# Antibody Fv design against ribosomal protein bS20

A small helical protein rich in lysine and arginine poses an awkward chemical problem for an antibody. Its long, charged side chains are flexible and well hydrated, so a binder has to repay the cost of ordering them and displacing their water. The target here was bS20, a protein of the bacterial small ribosomal subunit, and the binder was an antibody Fv.

Target sequence: MPHHKAYKKSMRKDARARQENRAYRSQMRSIVRKVRESRTQAEGQEVLRQAVSILDHLASKGVIHRNNASNHKSKLSQYVAKLPA

Starting Fv: VH: EVQLQESGPSLVKPSQTLSLTCSVTGDSVSNEAWSWIRKFPGNKLEYMGYILHGGVTGYHPSLKSRISITRDTSKNQYYLQLNSVTTEDTATYYCARGSLEYWGQGTSVTVSS VL: DIVLTQSPATLSVTPGDSVSLSCRASQSVSKYLHWYQQKSHESPRLLIKYASQLASGIPSRFSGSGSGTDFTLSINSVETEDFGMYFCQQGSSPPLTFGGGTKLEIK

Backbone model:
């Protein structure tokens, strides 16, 4: 039955989307933690470059809003600027 | 304007613990990284260590077994403790903000019997 | 540890001369090299950050250049208030380290 197949496909799509969103949020938390664990501006700037790349990627996929990505980038950049030079 | 001032003893006996205080005005010790640097006779500078705004510390490896940097956010102060001092710890001690744009005046410490 | 070697150890000049001070790192520190001035009985003063950026309030006769392992602090037309010690400092890799200094003195 076509209706039954469409319903089952929608259920699997929703489950996959939930799993992907959990993975993306975990990736974002991990890179934010790495920035906050940086001990010098040099280390922090290297990790920040990676964090910016991840945040931009997540925004481009629509996982997070572009304003959310910009806010995180700004806060992380300010944090790195306060580390030992 | 950010200002830092060191305080503590000018003379410490060998094997004792050197304890110094940095009093900060114009900024919060919880918002920045804060450092201790010392200058030996002969004009050699050593970056002793720092405390980050989250409270995590980093120390020079040669001092790691004897150094402690702590803070008291309610007093807006941070501290240096250096255990088991010898005459080789005789130096002028500076507190500084982690970006090293702001330094205290320095305090001279002599380790002698 | 990254060793910073400053040369010369002492540089004797007349006011009005232009000078260059060298700092060489034992391994790359990228741009994370800073310069400080310390006059007698004073605390160090930040002059140059990130190899070439003039710190706030520092006269334009000071400039910095270099990247990686070789760095230069230049003073165009030395003034009498410029005599004192000059230190480089690397922020690239812990432990953070200072150079041995160059003394700039009046000839």
């Amino acid at each position: 039955m076509p209706h039954h197949k469409a319903y089952k496909k929608s259920m699997r799509k929703d489950a996959r989307a939930r799993q992907e969103n959990r993975a993306y949020r975990s990736q974002m938390r991990s890179i934010v933690r790495k920035v906050r664990e940086s001990r010098t501006q040099a280390e922090g700037q290297e990790v920040l470059r990676q964090a910016v790349s991840i945040l931009d990627h997540l925004a481009s996929k629509g996982v997070i809003h572009r304003n959310n990505a910009s806010n995180h980038k700004s806060k992380l950049s300010q944090y790195v600027a306060k580390l030992p030079a | 304007e950010v200002q830092l001032q060191e305080s503590g003893p000018s003379l410490v006996k060998p094997s004792q613990t050197l304890s110094l205080t940095c009093s900060v005005t114009g900024d919060s010790v919880s918002n920045e990284a804060w450092s201790w640097i010392r200058k030996f006779p002969g004009n050699k500078l050593e970056y002793m260590g720092y405390i980050l705004h989250g409270g995590v510390t980093g120390y020079h490896p040669s001092l790691k077994s004897r150094i402690s940097i702590t803070r008291d956010t309610s007093k807006n102060q941070y501290y240096l403790q250096l255990n088991s001092v010898t005459t080789e710890d005789t130096a002028t001690y500076y507190c500084a903000r982690g970006s090293l744009e702001y330094w205290g005046q320095g305090t001279s410490v002599t380790v002698s019997s | 540890d990254i060793v910073l070697t400053q040369s010369p150890a002492t540089l004797s000049v007349t006011p009005g001369d232009s000078v260059s001070l060298s700092c060489r790192a034992s391994q790359s520190v990228s741009k994370y090299l800073h310069w400080y001035q310390q006059k007698s009985h004073e605390s160090p003063r930040l002059l140059i950050k990130y190899a070439s950026q003039l710190a706030s309030g520092i006269p334009s006769r000071f400039s910095g250049s270099g990247s990686g392992t070789d760095f230069t602090l230049s003073i165009n037309s030395v003034e009498t208030e410029d005599f004192g010690m000059y230190f480089c400092q690397q922020g690239s890799s812990p432990p953070l380290t200072f150079g041995g200094g160059t003394k700039l003195e009046i000839k």

All structures and outcomes below came from computation, and none was measured in an experiment. Numbering is sequential along each chain and follows no antibody scheme. Binder residues are marked VH or VL, and unmarked residues belong to the target. Each mutant was made from the best design so far, called the template, and compared with it.

In the starting model, the Fv gripped two patches of the target: the end of the chain, from Tyr79 to Ala85, and a loop and adjoining helix, from Arg39 to Gln45. VH Glu32 lay against Lys82, VH Tyr50 against Pro84 and VH His53 against Tyr79. The backbone of Ala85 formed hydrogen bonds with VH Gly98, VL His34 and VL Gln89, while VL Tyr50 made one with Gln41.

## Around the end of the target chain

VL H34D+G91R ranked far worse than the starting design. VL His34 had touched Ala85 and hydrogen-bonded to its backbone, and VL Gly91 had only grazed Thr40, Ala42 and Ala85. The mutant could not be placed on the target with confidence, so there were no new contacts to inspect. Aspartate may have been a poor replacement for the histidine, or arginine too large for the space, but this pair could not separate the two effects.

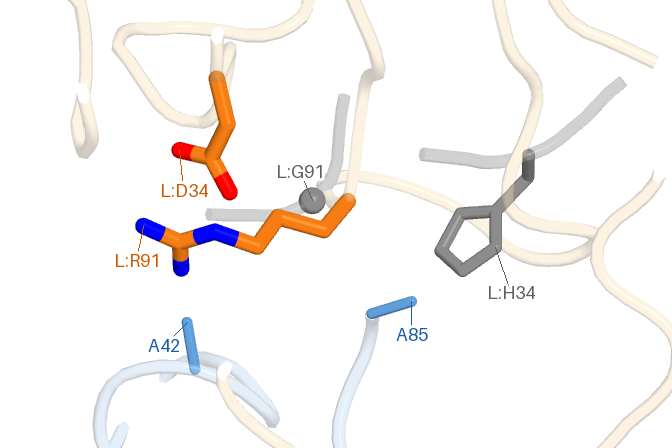
VL H34D+G91R near target Ala42 and Ala85, with old side chains in gray, new ones in orange and target residues in blue. Throughout, dashed lines are the polar contacts of just the one model drawn; only those that persist from model to model count as bonds in the text.

VH S99T gave a predicted gain. The serine, in CDR-H3, had made only glancing contact with Ala85, whereas the threonine rested against Lys82. Threonine keeps the hydroxyl and adds a methyl group, and the likely benefit was extra nonpolar contact with the hydrocarbon stem of the lysine. This mutant became the template.

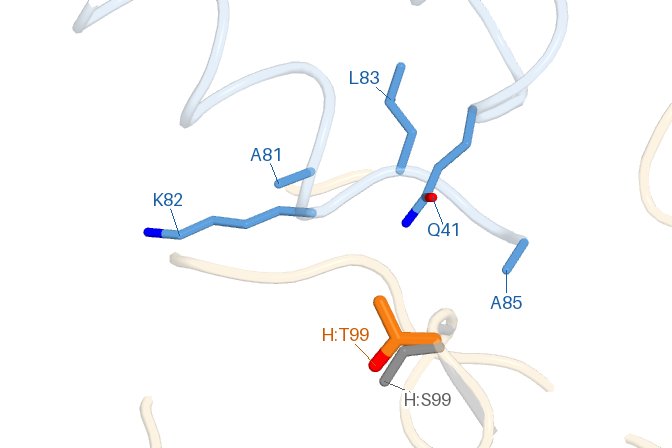
VH S99T with target Gln41, Ala81, Lys82, Leu83 and Ala85.

VH Y50G was predicted to destabilize the complex severely. The tyrosine, in CDR-H2, had lain against Pro84, a common pairing in which an aromatic face covers the proline ring. Glycine kept no stable contact with the target, and the binding pose moved. The side chain therefore seemed to help set the position of the Fv, and the tyrosine was retained.

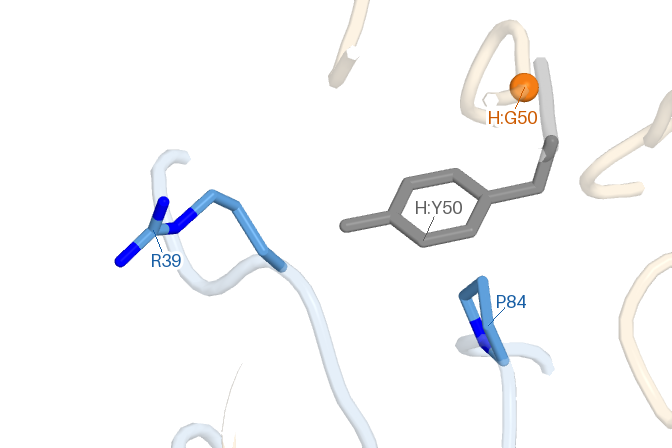
VH Y50G beside target Arg39 and Pro84.

## CDR-H2 and the neighbouring loops

VH H53I + VL P94M ranked better than the template. VH His53 had contacted Tyr79 and Leu83, and the isoleucine lay against Tyr79 and Lys82. In CDR-L3, VL Pro94 had touched Thr40, and the longer methionine reached Pro84 as well. Both new side chains were nonpolar, which plausibly suited the rings and the lysine stem they met.

Polar contacts also appeared nearby. The VH Asn31 backbone formed a hydrogen bond with Lys82, VH Glu32 made a salt bridge to the same lysine, and VH Tyr50 hydrogen-bonded to Arg39, although VH Ala33 lost touch with Pro84. Neither mutation could be credited alone, and both were carried forward in the new template.

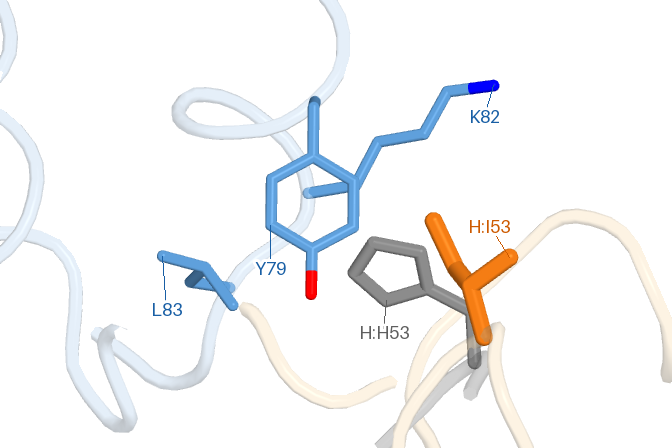
The VH H53I mutation with target Tyr79, Lys82 and Leu83.

VL S93F left the ranking essentially unchanged. Neither the serine nor the phenylalanine held a lasting contact with the target, so the added ring had nothing there to cover. The hydrogen bond between VH Tyr50 and Arg39 disappeared with little apparent cost. The mutation was not kept.

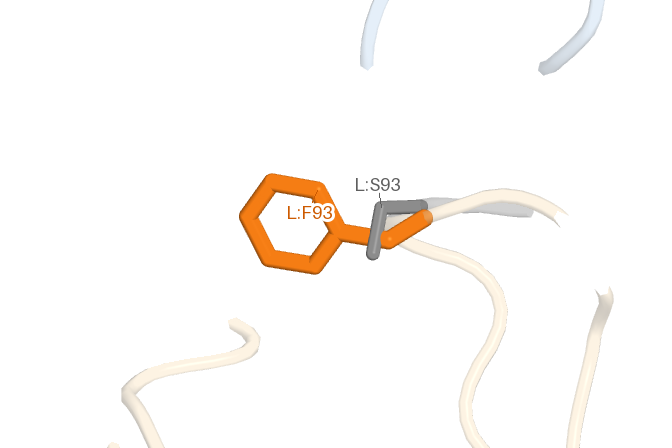
VL S93F, with no target residue near enough to be drawn.

For VH I53L+T57G, the prediction was neutral. Leucine met Tyr79 and Lys82 just as isoleucine had, while glycine gave up the backbone hydrogen bond that VH Thr57 had made to Arg39. The salt bridge from VH Glu32 to Lys82 and the contact of VH Leu52 with Leu83 were also lost. In exchange, VH Ala33 returned to Pro84 and VL Met94 reached Arg39. These changes may have offset one another, and the template stayed as it was.

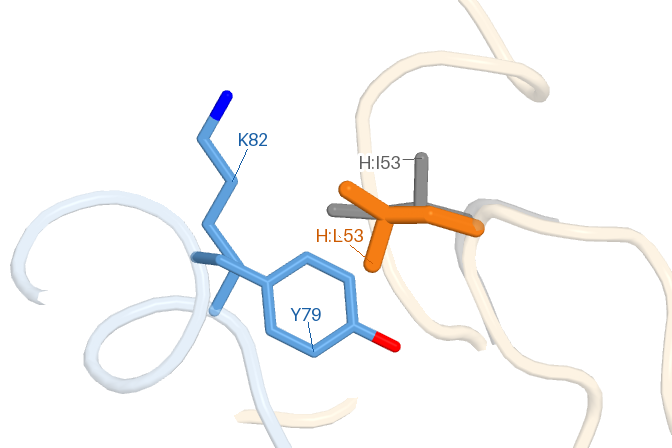
The VH I53L mutation with target Tyr79 and Lys82.

VH Y50D+G98Y ranked about level with the template. VH Tyr50 had contacted Arg39 and Pro84 and hydrogen-bonded to the arginine. The aspartate formed a salt bridge with Arg39 and still touched Pro84. At VH 98, tyrosine lost the glycine's backbone hydrogen bond to Ala85 and only brushed Lys82 through Ala85.

Elsewhere, VH Thr99 left Lys82, VH Leu52 met Arg39, VH Leu100 met Ala85, and the VL Ser92 backbone bonded to Thr40. The pair was not adopted. It did suggest that an aromatic ring was not indispensable at VH 50 when another side chain engaged the same target residues, at least in this combination.

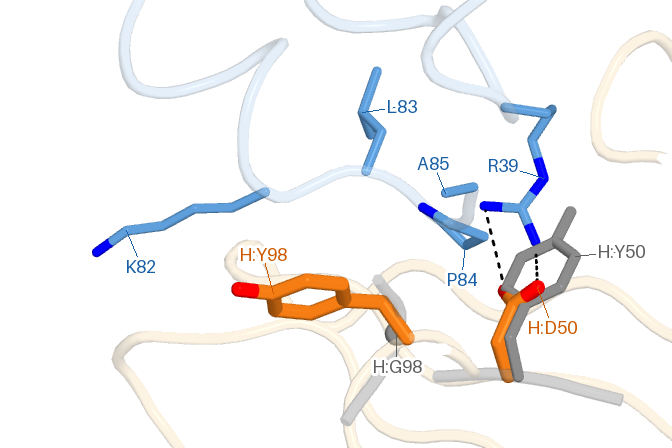
VH Y50D+G98Y among target Arg39, Lys82, Leu83, Pro84 and Ala85.

VH G98E + VL Y50G brought a large predicted loss. The glutamate touched Pro84 but lacked the backbone hydrogen bond to Ala85, and removing the VL tyrosine eliminated its hydrogen bond to Gln41. VH Tyr50 also lost hold of Arg39, and VH Thr99 of Lys82. An acid beside a nonpolar ring and a missing tyrosine were both plausible causes, and the blame could not be divided. Neither mutation was kept.

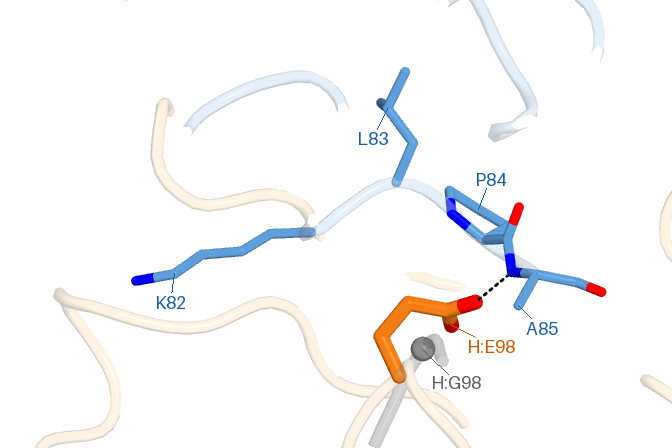
The VH G98E mutation next to target Lys82, Leu83, Pro84 and Ala85.

## CDR-L3 and the target loop

On its own, VL G91R ranked far below the template. The glycine had sat at the edge of contact with Thr40, Ala42 and Ala85, and with arginine there no reliable pose emerged. Arginine was thus enough to disrupt the modelled complex even with VL His34 intact, though either its size or its charge could have been responsible.

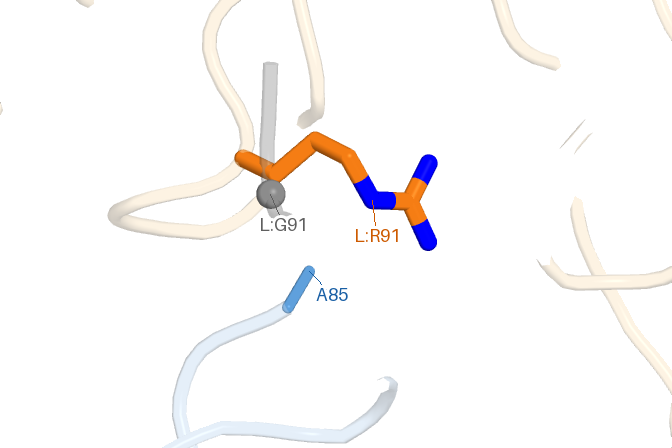
VL G91R near target Ala85.

VL G91Q also produced a steep predicted loss. The glycine's light contacts again gave way to a model with no trustworthy placement of the target. Since glutamine is uncharged, positive charge could not be the whole explanation at this position. The glycine stayed.

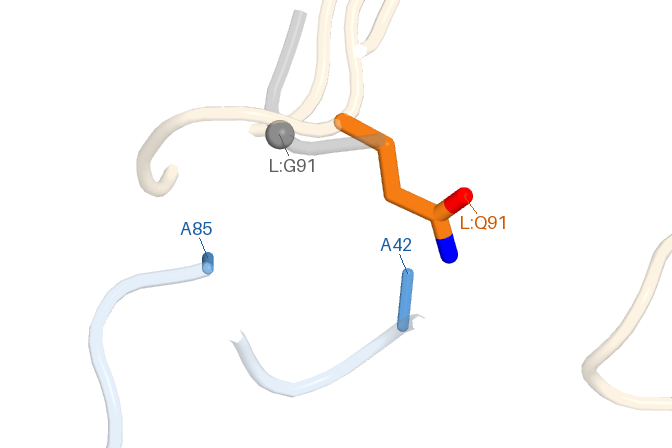
VL G91Q near target Ala42 and Ala85.

VL M94F was predicted to stabilize the complex. Methionine had touched Thr40 and Pro84, whereas phenylalanine lay against Arg39. An aromatic ring can cover an arginine's hydrocarbon stem or stack with its flat, charged head, and either could have helped. VL Tyr32 and VL Tyr50 also gained close contact with Gln41, so part of the benefit may have come from a better seating of VL. The mutant became the template.

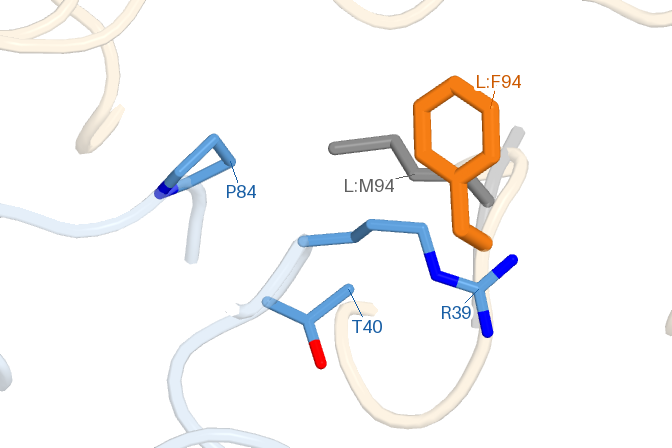
VL M94F with target Arg39, Thr40 and Pro84.

With VL G91M, the ranking fell sharply, and the glycine was kept. Its slight contacts with Thr40, Ala42 and Ala85 were once more replaced by an uncertain pose. Charged, polar and nonpolar side chains had now all fared alike, which pointed to a lack of room or to a backbone shape that favors glycine. A residue that hardly touches the target may still matter for the space it leaves.

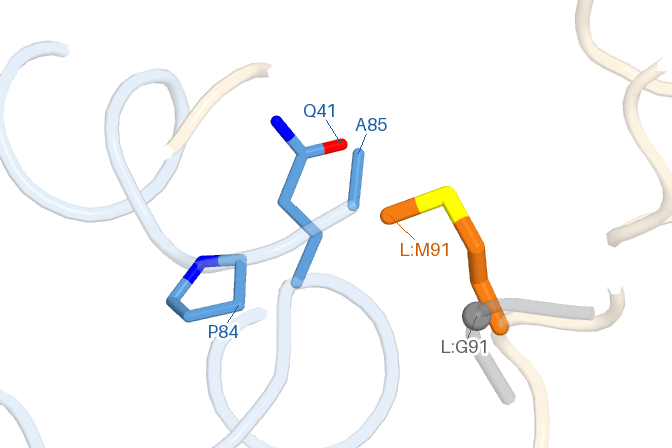
VL G91M laid onto the earlier design's pose, with target Gln41, Pro84 and Ala85.

VL S92H made no appreciable difference to the ranking. The serine had only skimmed Thr40 and Ala42, while the histidine rested on Ala42 and made a backbone hydrogen bond to Thr40. The contacts did not explain why this brought no benefit. The mutation was left out, but it showed that the position beside VL Gly91 could hold a larger residue.

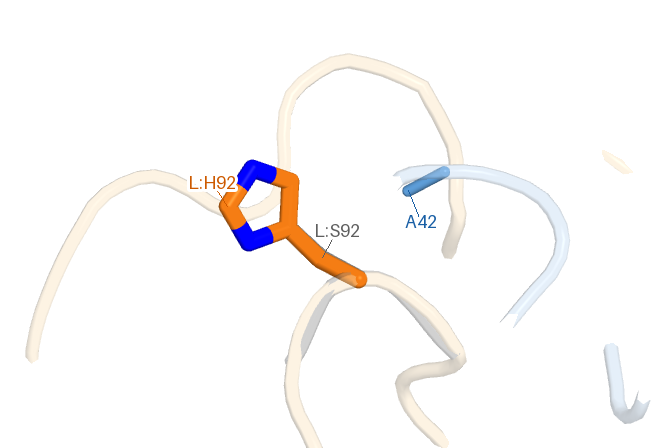
VL S92H beside target Ala42.

## CDR-H3 and the CDR1 loops

VH G98A was predicted to be neutral. Alanine preserved the backbone hydrogen bond to Ala85 and added a contact with Pro84, which VL Leu96 now touched too. There was evidently room for a methyl group, but no clear reward for it, and the template kept its glycine.

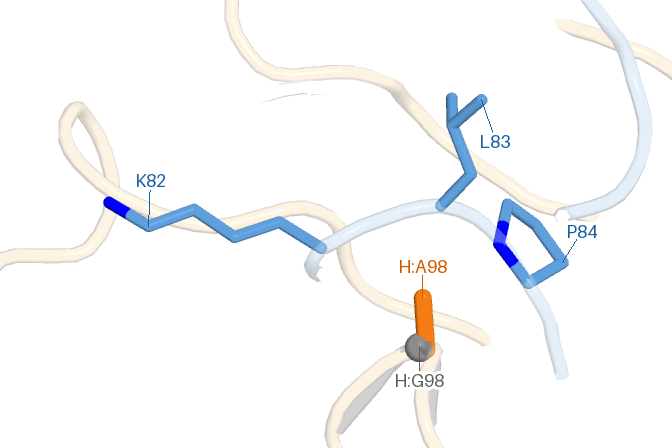
VH G98A with target Lys82, Leu83 and Pro84.

VH A33R+G98A ranked much worse. VH Ala33 had made only faint contact with Lys82 and Pro84. The arginine pressed against Tyr79 and Lys82, bringing two positive charges close together. VH Ile53 lost both of those residues, and the VH Asn31 backbone lost its hydrogen bond to Lys82. VH Ala98 and VL Leu96 again touched Pro84, but the bond from VH 98 to Ala85 was gone.

Because G98A alone had been neutral on the same template, the arginine was the likely cause, probably through charge repulsion and crowding of its neighbours. The pair was discarded.

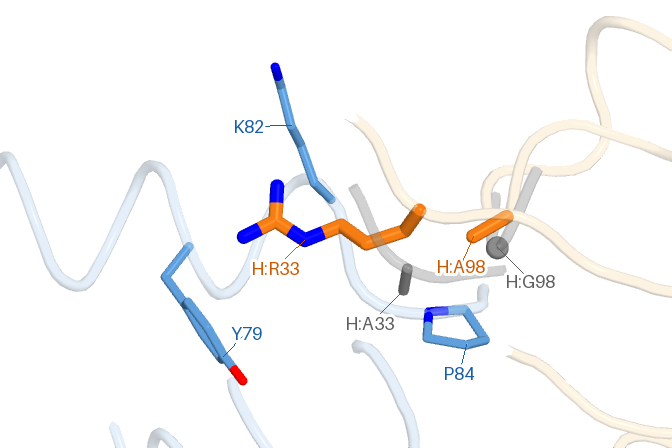
VH A33R+G98A with target Tyr79, Lys82 and Pro84.

VL Y32W yielded neither a predicted gain nor a loss. The tyrosine, in CDR-L1, had covered Gln41 and Ala42, and tryptophan extended that contact to Gln45. Either ring appeared adequate on this stretch of helix, perhaps because extra contact with a polar surface residue was worth little. The tyrosine remained.

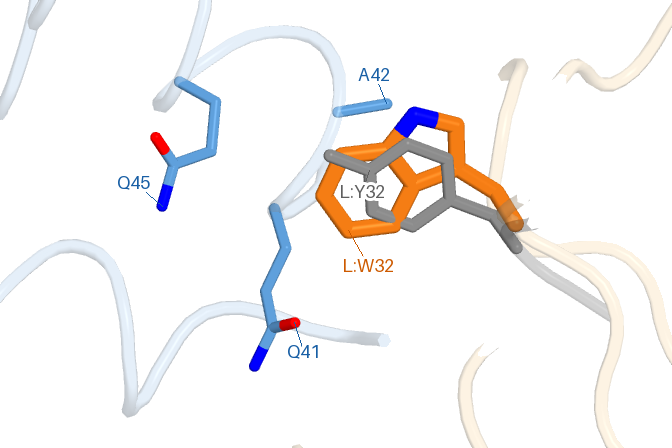
VL Y32W against target Gln41, Ala42 and Gln45.

VH G98P was predicted to destabilize the complex. Like alanine, proline touched Pro84 and kept the backbone hydrogen bond to Ala85. However, VH Ile53 came away from Tyr79, and VL Tyr50 no longer lay against Gln41. The rigid ring may have constrained CDR-H3 and disturbed the fit on both sides. The mutation was not adopted.

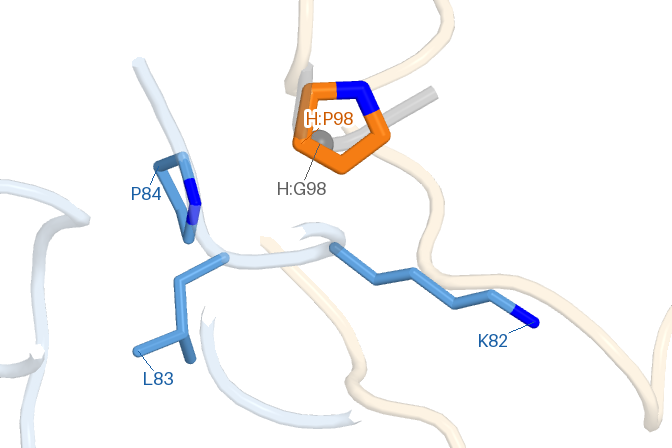
VH G98P with target Lys82, Leu83 and Pro84.

## The resulting Fv and what the site favored

The best design was the template established by VL M94F. Relative to the start it carried VH H53I+S99T and VL P94F, the last reached by way of methionine. It ranked far better than the starting Fv, and its interface was predicted with confidence.

Final Fv: VH: EVQLQESGPSLVKPSQTLSLTCSVTGDSVSNEAWSWIRKFPGNKLEYMGYILIGGVTGYHPSLKSRISITRDTSKNQYYLQLNSVTTEDTATYYCARGTLEYWGQGTSVTVSS VL: DIVLTQSPATLSVTPGDSVSLSCRASQSVSKYLHWYQQKSHESPRLLIKYASQLASGIPSRFSGSGSGTDFTLSINSVETEDFGMYFCQQGSSFPLTFGGGTKLEIK

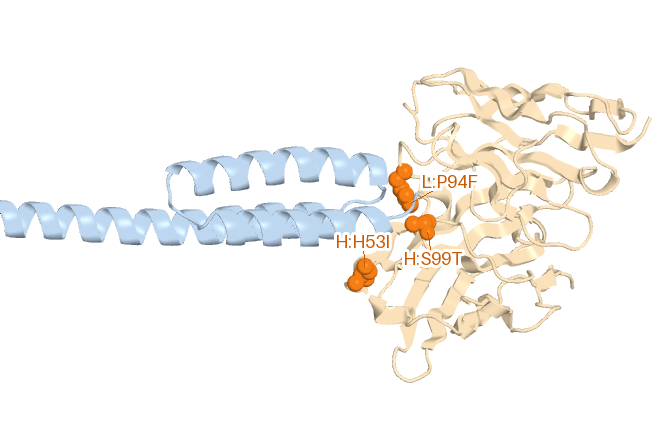
The whole final complex, with the target in pale blue, the Fv in pale orange and the side chains that differ from the start as orange spheres.

The predictions favored a binder that held the end of the target chain through backbone hydrogen bonds and covered the nearby basic residues with largely nonpolar groups. VH Gly98, VL His34 and VL Gln89 bonded to Ala85, with VL Leu96 alongside. Lys82 was surrounded by the VH Asn31 backbone, VH Glu32, VH Thr99 and VH Ile53, which also met Tyr79. Threonine was preferred to serine at VH 99, and a branched aliphatic residue appeared to suit VH 53.

At Arg39, the models favored phenylalanine at VL 94 and a side chain at VH 50 that also reached Pro84, supported by VH Leu52 on Glu37, Leu83 and Pro84. Around Gln41 and Ala42, they accommodated either tyrosine or tryptophan at VL 32, together with the hydrogen bond from VL Tyr50.

The predictions argued against long side chains in place of VL Gly91, glycine at VH 50, proline at VH 98 and arginine at VH 33 beside Lys82, as well as the combination VH G98E + VL Y50G. Added bulk at VL 32, 92 or 93 was tolerated but offered no predicted gain.